How can a small protein grip a surface that mixes oily and aromatic side chains with positively charged lysines and arginines? It has to cover the nonpolar groups without leaving buried charges unpartnered. Here the target is a nitroreductase domain-containing protein from Bacillaceae, and the binder is a 65-residue minibinder. All structures and binding effects come from computation, not measurement.

Target sequence: MRERRTVLDYKPEKVEKGLLLELFNYASYAPNHHMKQPWKIKLYEDDARSPFGEKVVNSYIRLGLLKTKNEEKLNKARLAYDRFFTSVPHHALFYMEKEDDGGYLDDENFAAVCAFIQNFQLAAWEKGIGTMWTAKKTLLDEVFIRDIGLTPEKHKLIAVVQIGYPNKIPRMKERAPIEESIEWIKERDI

Starting binder: HHHDEEQAEEILDLLSDVLNEEEIAFAEKVLEDLANDEFDEIEFSDSEDDEKINLIIAQVLYLFF

Structure prediction before any mutation:
Amino acid sequence: MRERRTVLDYKPEKVEKGLLLELFNYASYAPNHHMKQPWKIKLYEDDARSPFGEKVVNSYIRLGLLKTKNEEKLNKARLAYDRFFTSVPHHALFYMEKEDDGGYLDDENFAAVCAFIQNFQLAAWEKGIGTMWTAKKTLLDEVFIRDIGLTPEKHKLIAVVQIGYPNKIPRMKERAPIEESIEWIKERDI
Amino acid sequence: HHHDEEQAEEILDLLSDVLNEEEIAFAEKVLEDLANDEFDEIEFSDSEDDEKINLIIAQVLYLFF
Repeated sequence: MRERRTVLDYKPEKVEKGLLLELFNYASYAPNHHMKQPWKIKLYEDDARSPFGEKVVNSYIRLGLLKTKNEEKLNKARLAYDRFFTSVPHHALFYMEKEDDGGYLDDENFAAVCAFIQNFQLAAWEKGIGTMWTAKKTLLDEVFIRDIGLTPEKHKLIAVVQIGYPNKIPRMKERAPIEESIEWIKERDI
Repeated sequence: HHHDEEQAEEILDLLSDVLNEEEIAFAEKVLEDLANDEFDEIEFSDSEDDEKINLIIAQVLYLFF
């Protein structure tokens, strides 16, 4: 398997629905606790991309990330973001339902959704489809959660994943040797 | 600031696959302004010939936030 890379620049062509369903189905074999299958997806494409991008910018403003008194500059940012979001064929919002007693069960479900996303990204890459996974402060914005038709009391947003055919394949990068991240514990007193 | 500098270096490394040297220098300036909480210093272009400038700003915002 070739090393998967984050893709930043996409062709305008959509991935066909049948192929996306195949990739999501493959991803659904991710490990999960007691067959919870906690992953839920809102897929934004076509004309839905502009309203979604607008909600993201509104969240940035609400969170104080775009500090300015200049309304013209904010309008330019909104237009730039609309162009940016509509340059990506698909945006997949991953979320899960919260458990009533939360805690460990929510952590296991969160891990299962992350495993699903990684399975999807690897399967997509094998088909020449690029992705970019983001998980930023916007996903914690309760107004944003309501804007997209969810309830923050019941739902947790996990990620937004961009999906499309890459314009350019990023170069491979070497990773640190895995040995630097492994501590071998063989003795009783450690 | 130290955390922001590492984030900025990672973002610039990602962008190096899709931006030329001049565009990277611009992206670096945008990142510095964002790290200093100075969105007002970021200059959007009004020119149709410079539409890529505004897309670079949007891409950087998306990666940074």

Edits always refer to the binder. Each mutant is made from, and compared with, the working design: the best so far, initially the starting binder.

## Mutant 1: D37H+A58L

Binder Asp37 forms a salt bridge with target Lys67, while Ala58, in the binder's third helix, nestles against target Ala80, Tyr81 and Phe84. Does D37H+A58L reduce affinity?

Prediction: Yes, affinity seems to fall sharply. No reliable binding arrangement emerges, so the new contacts are unknown. Leucine may overfill alanine's space, and histidine gives up the negative charge.

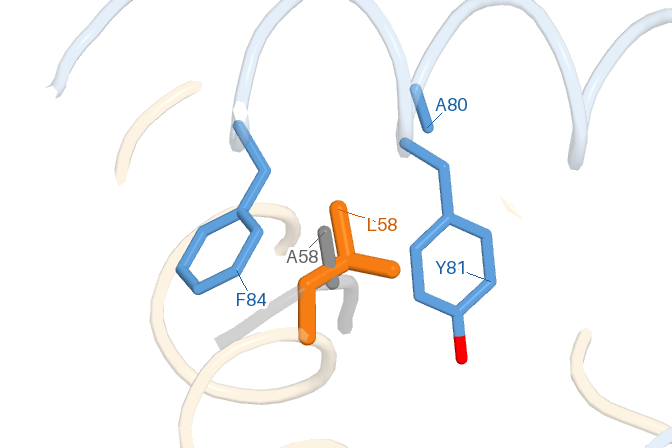
A58L beside target Ala80, Tyr81 and Phe84, with the old side chain gray, the new one orange and target residues blue. These views use one predicted model apiece and draw its polar contacts as dashes; the text counts only contacts that most of the models share.

## Mutant 2: E41D+L63M

Binder Glu41 grazes target Lys73. Leu63 rests on target Met132, and its backbone hydrogen-bonds to target Lys136. Does E41D+L63M make the association less stable?

Prediction: Yes, it becomes less stable. Met63 adds target Leu8 but loses the hydrogen bond, and Asp41 finds no lasting partner. Binder Phe39 also slips off several contacts, so a disturbed loop may be responsible.

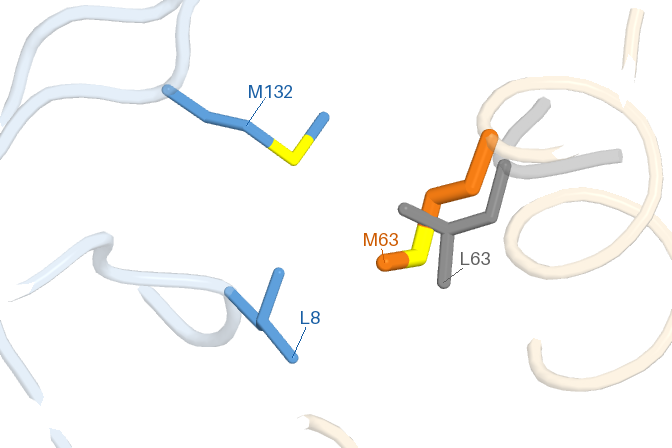
L63M with target Leu8 and Met132.

## Mutant 3: F39Q+A58I

The binder's loop residue Phe39 lies against target Leu66, Lys67, Thr68 and Lys73; Ala58 faces target Ala80, Tyr81 and Phe84. How does F39Q+A58I bind compared with the working design?

Prediction: It binds far more weakly. Gln39 trades most of the ring's packing for hydrogen bonds, probably a poor exchange. Ile58 keeps alanine's neighbours, but binder Tyr62 loses target Tyr81, which suggests crowding.

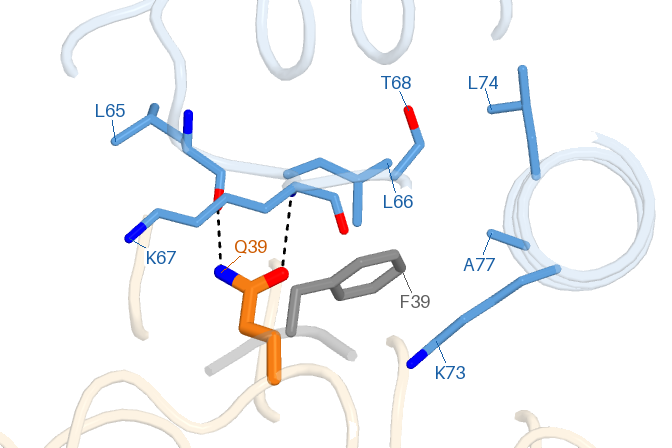
F39Q among target Leu65, Leu66, Lys67, Thr68 and Lys73.

## Mutant 4: V18Y+K29S

Val18, in the binder's first helix, only brushes target Leu8 and Asp9. Lys29, in its second, has no consistent target contact. Does V18Y+K29S reduce affinity?

Prediction: No, affinity seems to increase. Tyr18 lies against target Leu8, Asp9 and Pro170 and hydrogen-bonds to the Leu8 backbone, while Ser29 stays out of contact. Tyrosine's longer reach and hydroxyl are the likely benefit, though neither edit is tested alone. This becomes the working design.

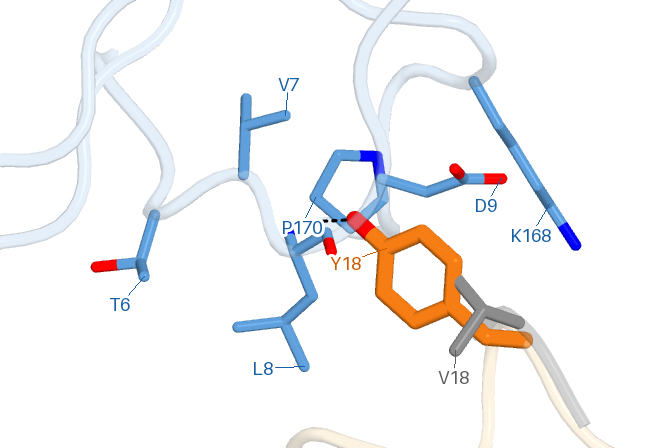
V18Y with target Leu8, Asp9, Lys168 and Pro170.

## Mutant 5: E41A+F44G

In the binder's loop, Glu41 skims target Lys73, and Phe44 covers target Lys73, Lys76, Ala77 and Ala80. Does E41A+F44G destabilize the association?

Prediction: Yes, it becomes much less stable. Ala41 reaches target Lys67 and Thr68, but Gly44 offers only a backbone hydrogen bond to target Lys76. Removing the ring probably uncovers nonpolar surface and loosens the loop.

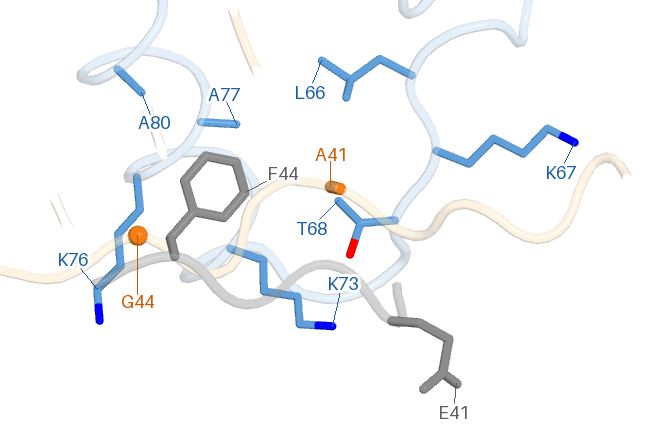
F44G and E41A with target Lys67, Thr68, Lys73, Lys76, Ala77 and Ala80.

## Mutant 6: L14I+L63M

Binder Leu14 hardly reaches target Leu8, while Leu63 contacts target Met132 and Lys136. How does L14I+L63M compare in binding?

Prediction: It binds about as well as the working design, which stays. Both new side chains meet target Leu8, but binder Tyr62 loses target Met132, so gains and losses may cancel. Met63 keeps the backbone hydrogen bond this time, suggesting that methionine alone does not explain mutant 2.

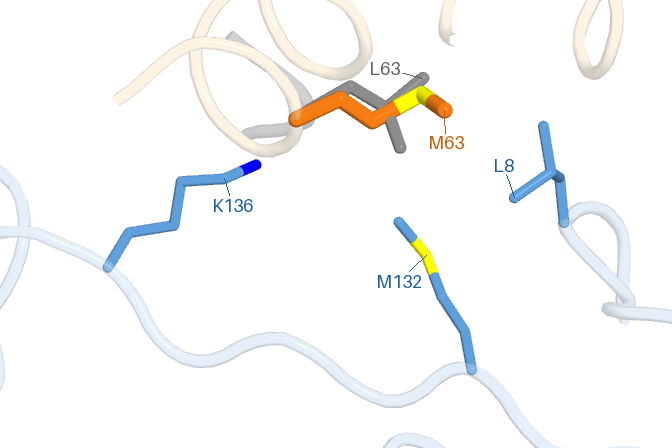
L63M with target Leu8, Met132 and Lys136.

## Mutant 7: Y62L+F65V

Binder Tyr62 sits among target Tyr81, Phe84, Phe85, Met132, Thr134 and Gln162, hydrogen-bonding to Thr134. The binder's terminal Phe65 rests on target Tyr60, Leu65 and Leu66. Does Y62L+F65V lower affinity?

Prediction: Yes, affinity seems to drop steeply. Leu62 keeps only target Phe84 and Thr134, with no hydrogen bond. Val65 loses target Leu66 and a backbone bond to Lys137. Both replacements are hydrophobic but probably too small to fill these spaces.

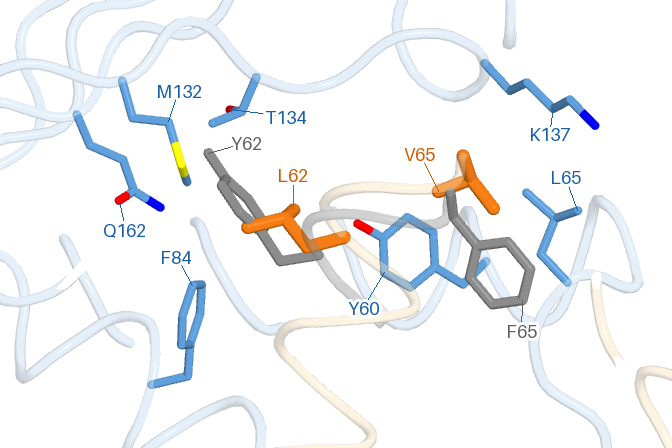
Y62L and F65V with target Tyr60, Leu65, Phe84, Met132 and Thr134.

## Mutant 8: F39Y+Q59M

Binder Phe39 now touches target Leu66, Thr68 and Lys73, and Gln59 leans on target Phe84. Does F39Y+Q59M make the complex less stable?

Prediction: Yes, much less stable. Met59 still meets target Phe84. Tyr39 hydrogen-bonds to the backbone of target Leu65 and touches Leu66 and Lys67, but leaves Thr68 and Lys73. As with glutamine, a polar group may draw this residue out of position.

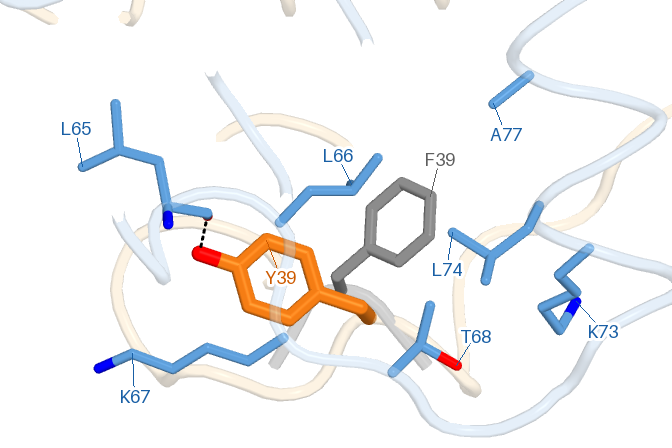
F39Y among target Leu65, Leu66, Lys67, Thr68 and Lys73.

## Mutant 9: E41R+F44W

Binder Glu41 lies at the edge of target Lys73, while Phe44 spans target Lys73, Lys76, Ala77 and Ala80. How well does E41R+F44W bind?

Prediction: It binds much as the working design does and is not carried forward. Arg41 remains peripheral, and Trp44 keeps the same partners. This patch apparently accepts a larger ring without rewarding it.

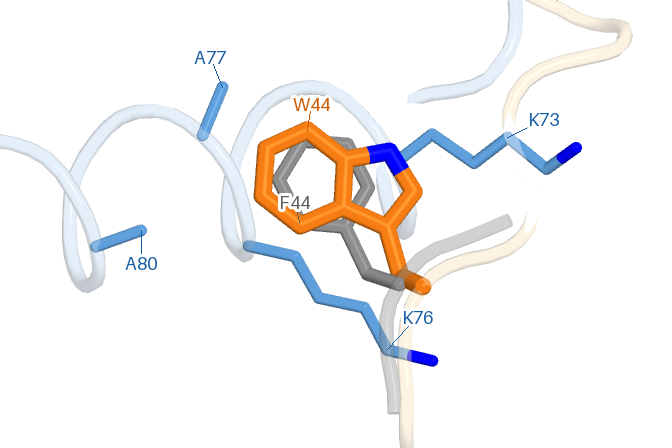
F44W against target Lys73, Lys76, Ala77 and Ala80.

## Mutant 10: L15M+L55A

Binder Leu15 grazes target Leu8, and Leu55 lies against target Arg83 and Phe84. Does L15M+L55A reduce affinity?

Prediction: Yes, affinity seems to decrease. Met15 settles against target Leu8, while Ala55 loses contact. Farther away, binder Asp37 loses its salt bridge to target Lys67. The contacts do not single out a cause.

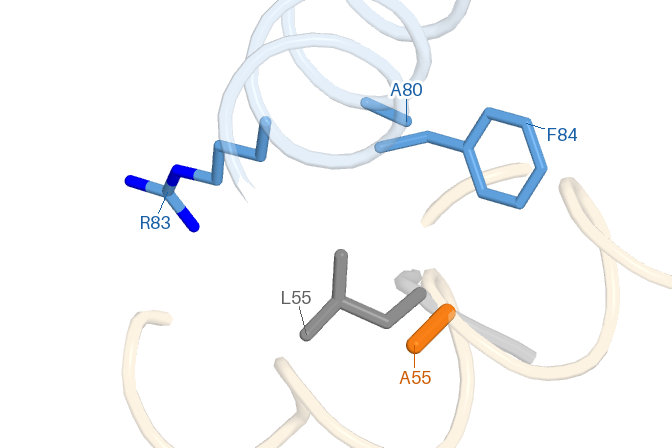
L55A near target Ala80, Arg83 and Phe84.

## Mutant 11: L15R+E51P

Binder Leu15 makes only glancing contact with target Leu8; Glu51, in the third helix, pairs with target Arg83. Does L15R+E51P destabilize the association?

Prediction: Yes, severely. Arg15 gains a salt bridge to target Asp9 and a hydrogen bond to the Leu8 backbone, while Pro51 touches target Arg83 without a charge. The binder shifts, and its Asp13 leaves target Lys173. The new bridge may come at the expense of the overall fit.

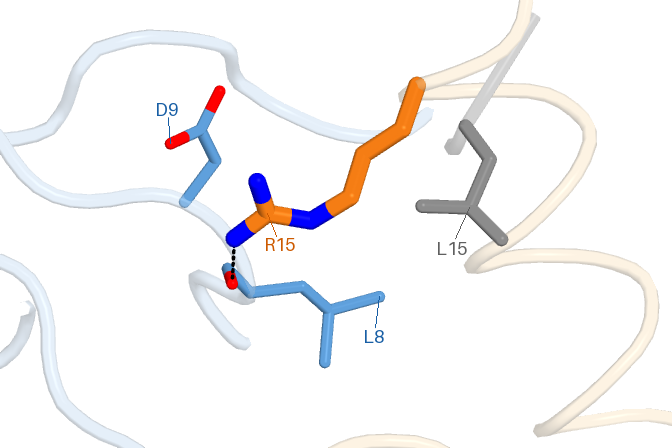
L15R with target Leu8 and Asp9, the old binder overlaid on the new pose.

## Mutant 12: D40E+A58P

Binder Asp40 hydrogen-bonds to target Thr68 and, through its backbone, to Lys73. Ala58 tucks against target Ala80, Tyr81 and Phe84. How does D40E+A58P compare in binding?

Prediction: It binds far more weakly. The longer Glu40 loses those hydrogen bonds and merely brushes target Lys67, so length may matter even when charge is kept. Pro58 retains its neighbours but could distort the helix.

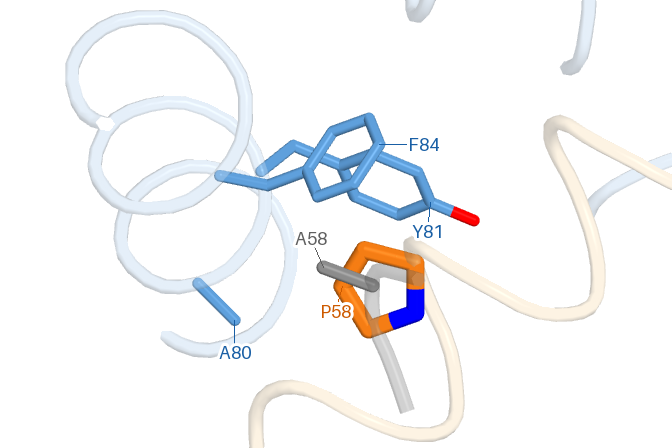
A58P beside target Ala80, Tyr81 and Phe84.

## Mutant 13: L15S+L63F

Binder Leu15 skims target Leu8, while Leu63 meets target Met132 and Lys136. Does L15S+L63F lower affinity?

Prediction: Yes, affinity seems to fall greatly. Ser15 stays marginal. Phe63 spreads across target Leu8, Phe84, Met132 and Thr134 but loses the backbone bond to Lys136. The ring may intrude on binder Tyr62, or serine may weaken the binder's own fold.

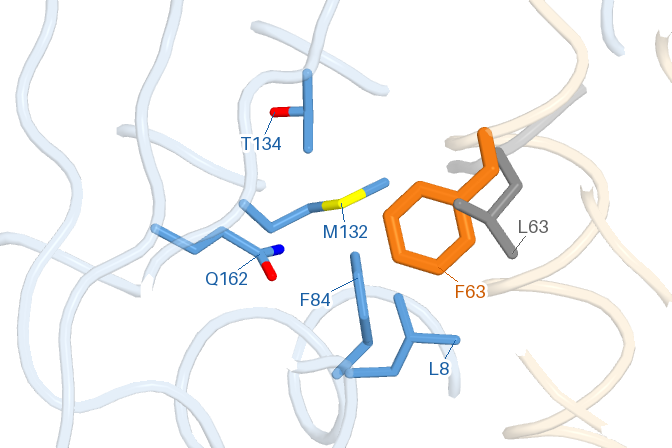
L63F with target Leu8, Phe84, Met132, Thr134 and Gln162.

## Mutant 14: Q59N+Y62F

Binder Gln59 touches target Phe84, and Tyr62 hydrogen-bonds to target Thr134 from within its largely nonpolar pocket. Does Q59N+Y62F make the association less stable?

Prediction: Yes, far less stable. Asn59 keeps target Phe84. Phe62 retains most packing and makes backbone hydrogen bonds, but loses target Gln162 and the bond to Thr134. Together with mutant 7, this suggests that the hydroxyl matters, although the shorter Asn59 may contribute.

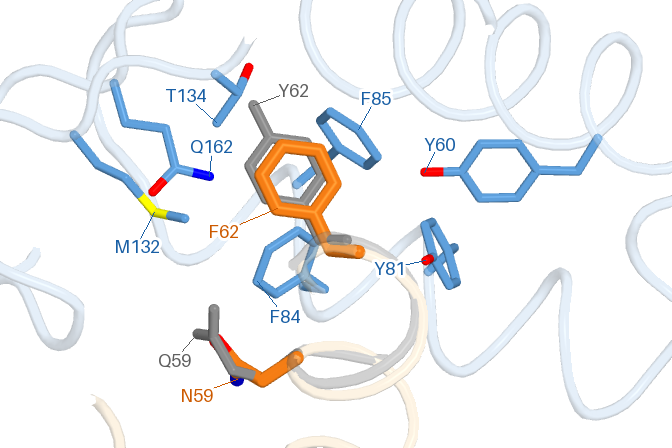
Y62F and Q59N with target Tyr81, Phe84, Phe85, Met132, Thr134 and Gln162.

## Mutant 15: L55P+F64M

In the binder's third helix, Leu55 rests on target Arg83 and Phe84, and Phe64 scarcely reaches target Lys136. How well does L55P+F64M bind?

Prediction: It binds about as well as the working design, which is retained. Pro55 loses contact, Met64 stays peripheral, and binder Phe39 gains target Leu74 and Ala77. Leu55's packing therefore looks dispensable, or at least replaceable by contacts elsewhere.

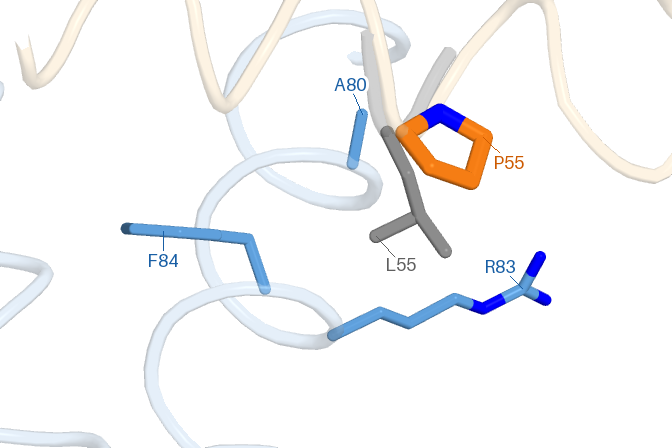
L55P near target Ala80, Arg83 and Phe84.

## Mutant 16: Q7M+F44L

Binder Gln7 grazes target Lys136, and Phe44 covers target Lys73, Lys76, Ala77 and Ala80. Does Q7M+F44L reduce affinity?

Prediction: Yes, affinity seems to decrease. Met7 remains marginal, while Leu44 reaches only target Lys76 and Ala77. Leucine falls between glycine and the aromatics, consistent with this patch needing a broad side chain.

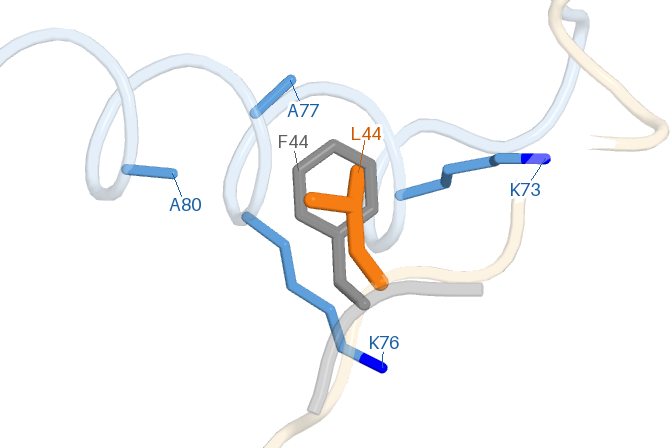
F44L with target Lys73, Lys76, Ala77 and Ala80.

## Mutant 17: E41K+L61M

Binder Glu41 brushes target Lys73, and Leu61, in the third helix, touches target Tyr81. Does E41K+L61M destabilize the association?

Prediction: No, it becomes more stable. Met61 keeps target Tyr81 and extends to Tyr60 and Leu66, probably because its unbranched chain reaches farther. Lys41 stays peripheral, but binder Asp40 gains a salt bridge to target Lys73, so either edit may help. This becomes the working design.

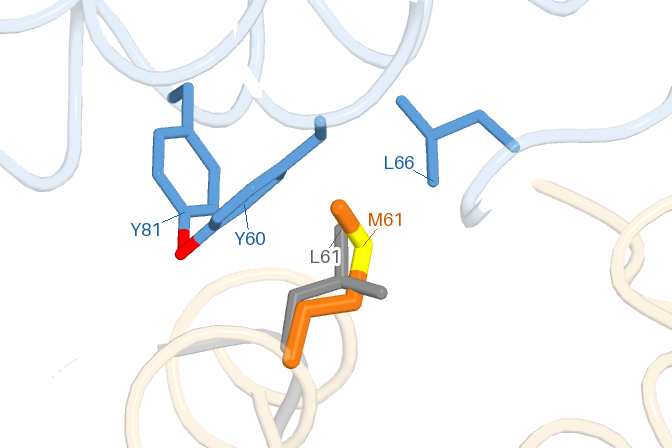
L61M among target Tyr60, Leu66 and Tyr81.

## Mutant 18: Q59R+F65R

Binder Gln59 leans on target Phe84, while Phe65 covers target Tyr60, Leu65 and Leu66. How does Q59R+F65R compare in binding?

Prediction: It binds more weakly. Arg59 adds a salt bridge to target Asp9, but Arg65 loses target Tyr60 and Leu66 and brings positive charge near Lys137. Lost packing and repulsion probably outweigh the new bridge.

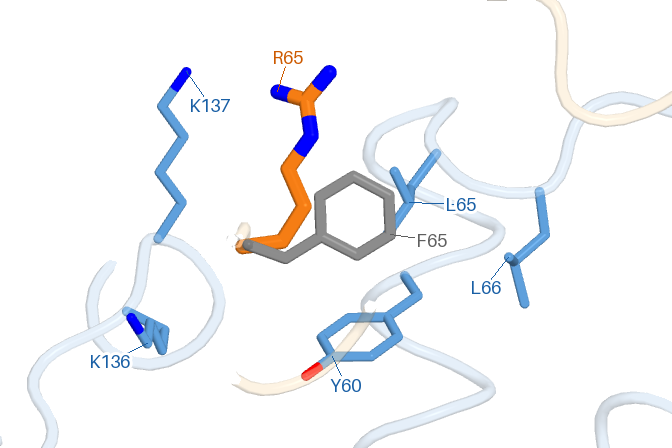
F65R with target Tyr60, Leu65, Leu66, Lys136 and Lys137.

## What this target wants

The best design overall is mutant 17, carrying V18Y+K29S+E41K+L61M. It is predicted to bind better than the starting binder, with a confidently modelled interface.

Final binder: HHHDEEQAEEILDLLSDYLNEEEIAFAESVLEDLANDEFDKIEFSDSEDDEKINLIIAQVMYLFF

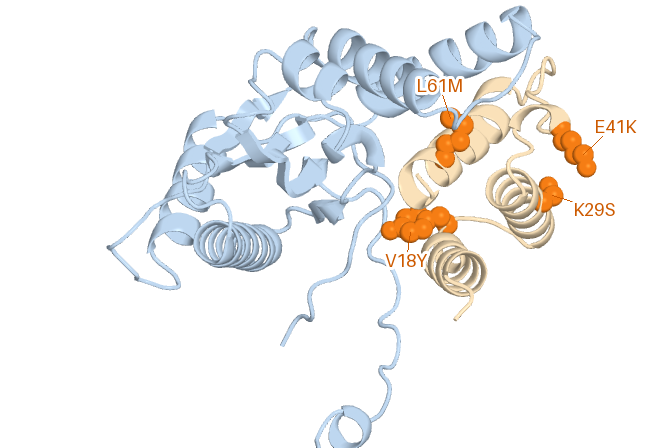
The final complex, with the target pale blue, the binder pale orange and side chains that differ from the start as orange spheres.

Because the edits come in pairs, each position's preference is an inference. The predictions favor a closely fitted core around the binder's third helix: small Ala58, flexible Met61, Tyr62 with its hydroxyl, leucine or possibly methionine at 63, and aromatic Phe65. In the binder's loop they favor Phe39, the short acid Asp40 and a broad ring at 44. Binder Tyr18 extends the interface to target Leu8 and Pro170, while binder Asp13, Asp17, Asp37 and Asp46 pair with the target's lysines. Binder positions 41, 55 and 64 appear more forgiving.

The predictions argue against bulk or proline at binder position 58, polar groups at 39, smaller side chains at 44, 62 or 65, a ring at 63, and positive charge beside target Lys137. Above all, they disfavor buying a new salt bridge or hydrogen bond with the packing that holds the binder in place.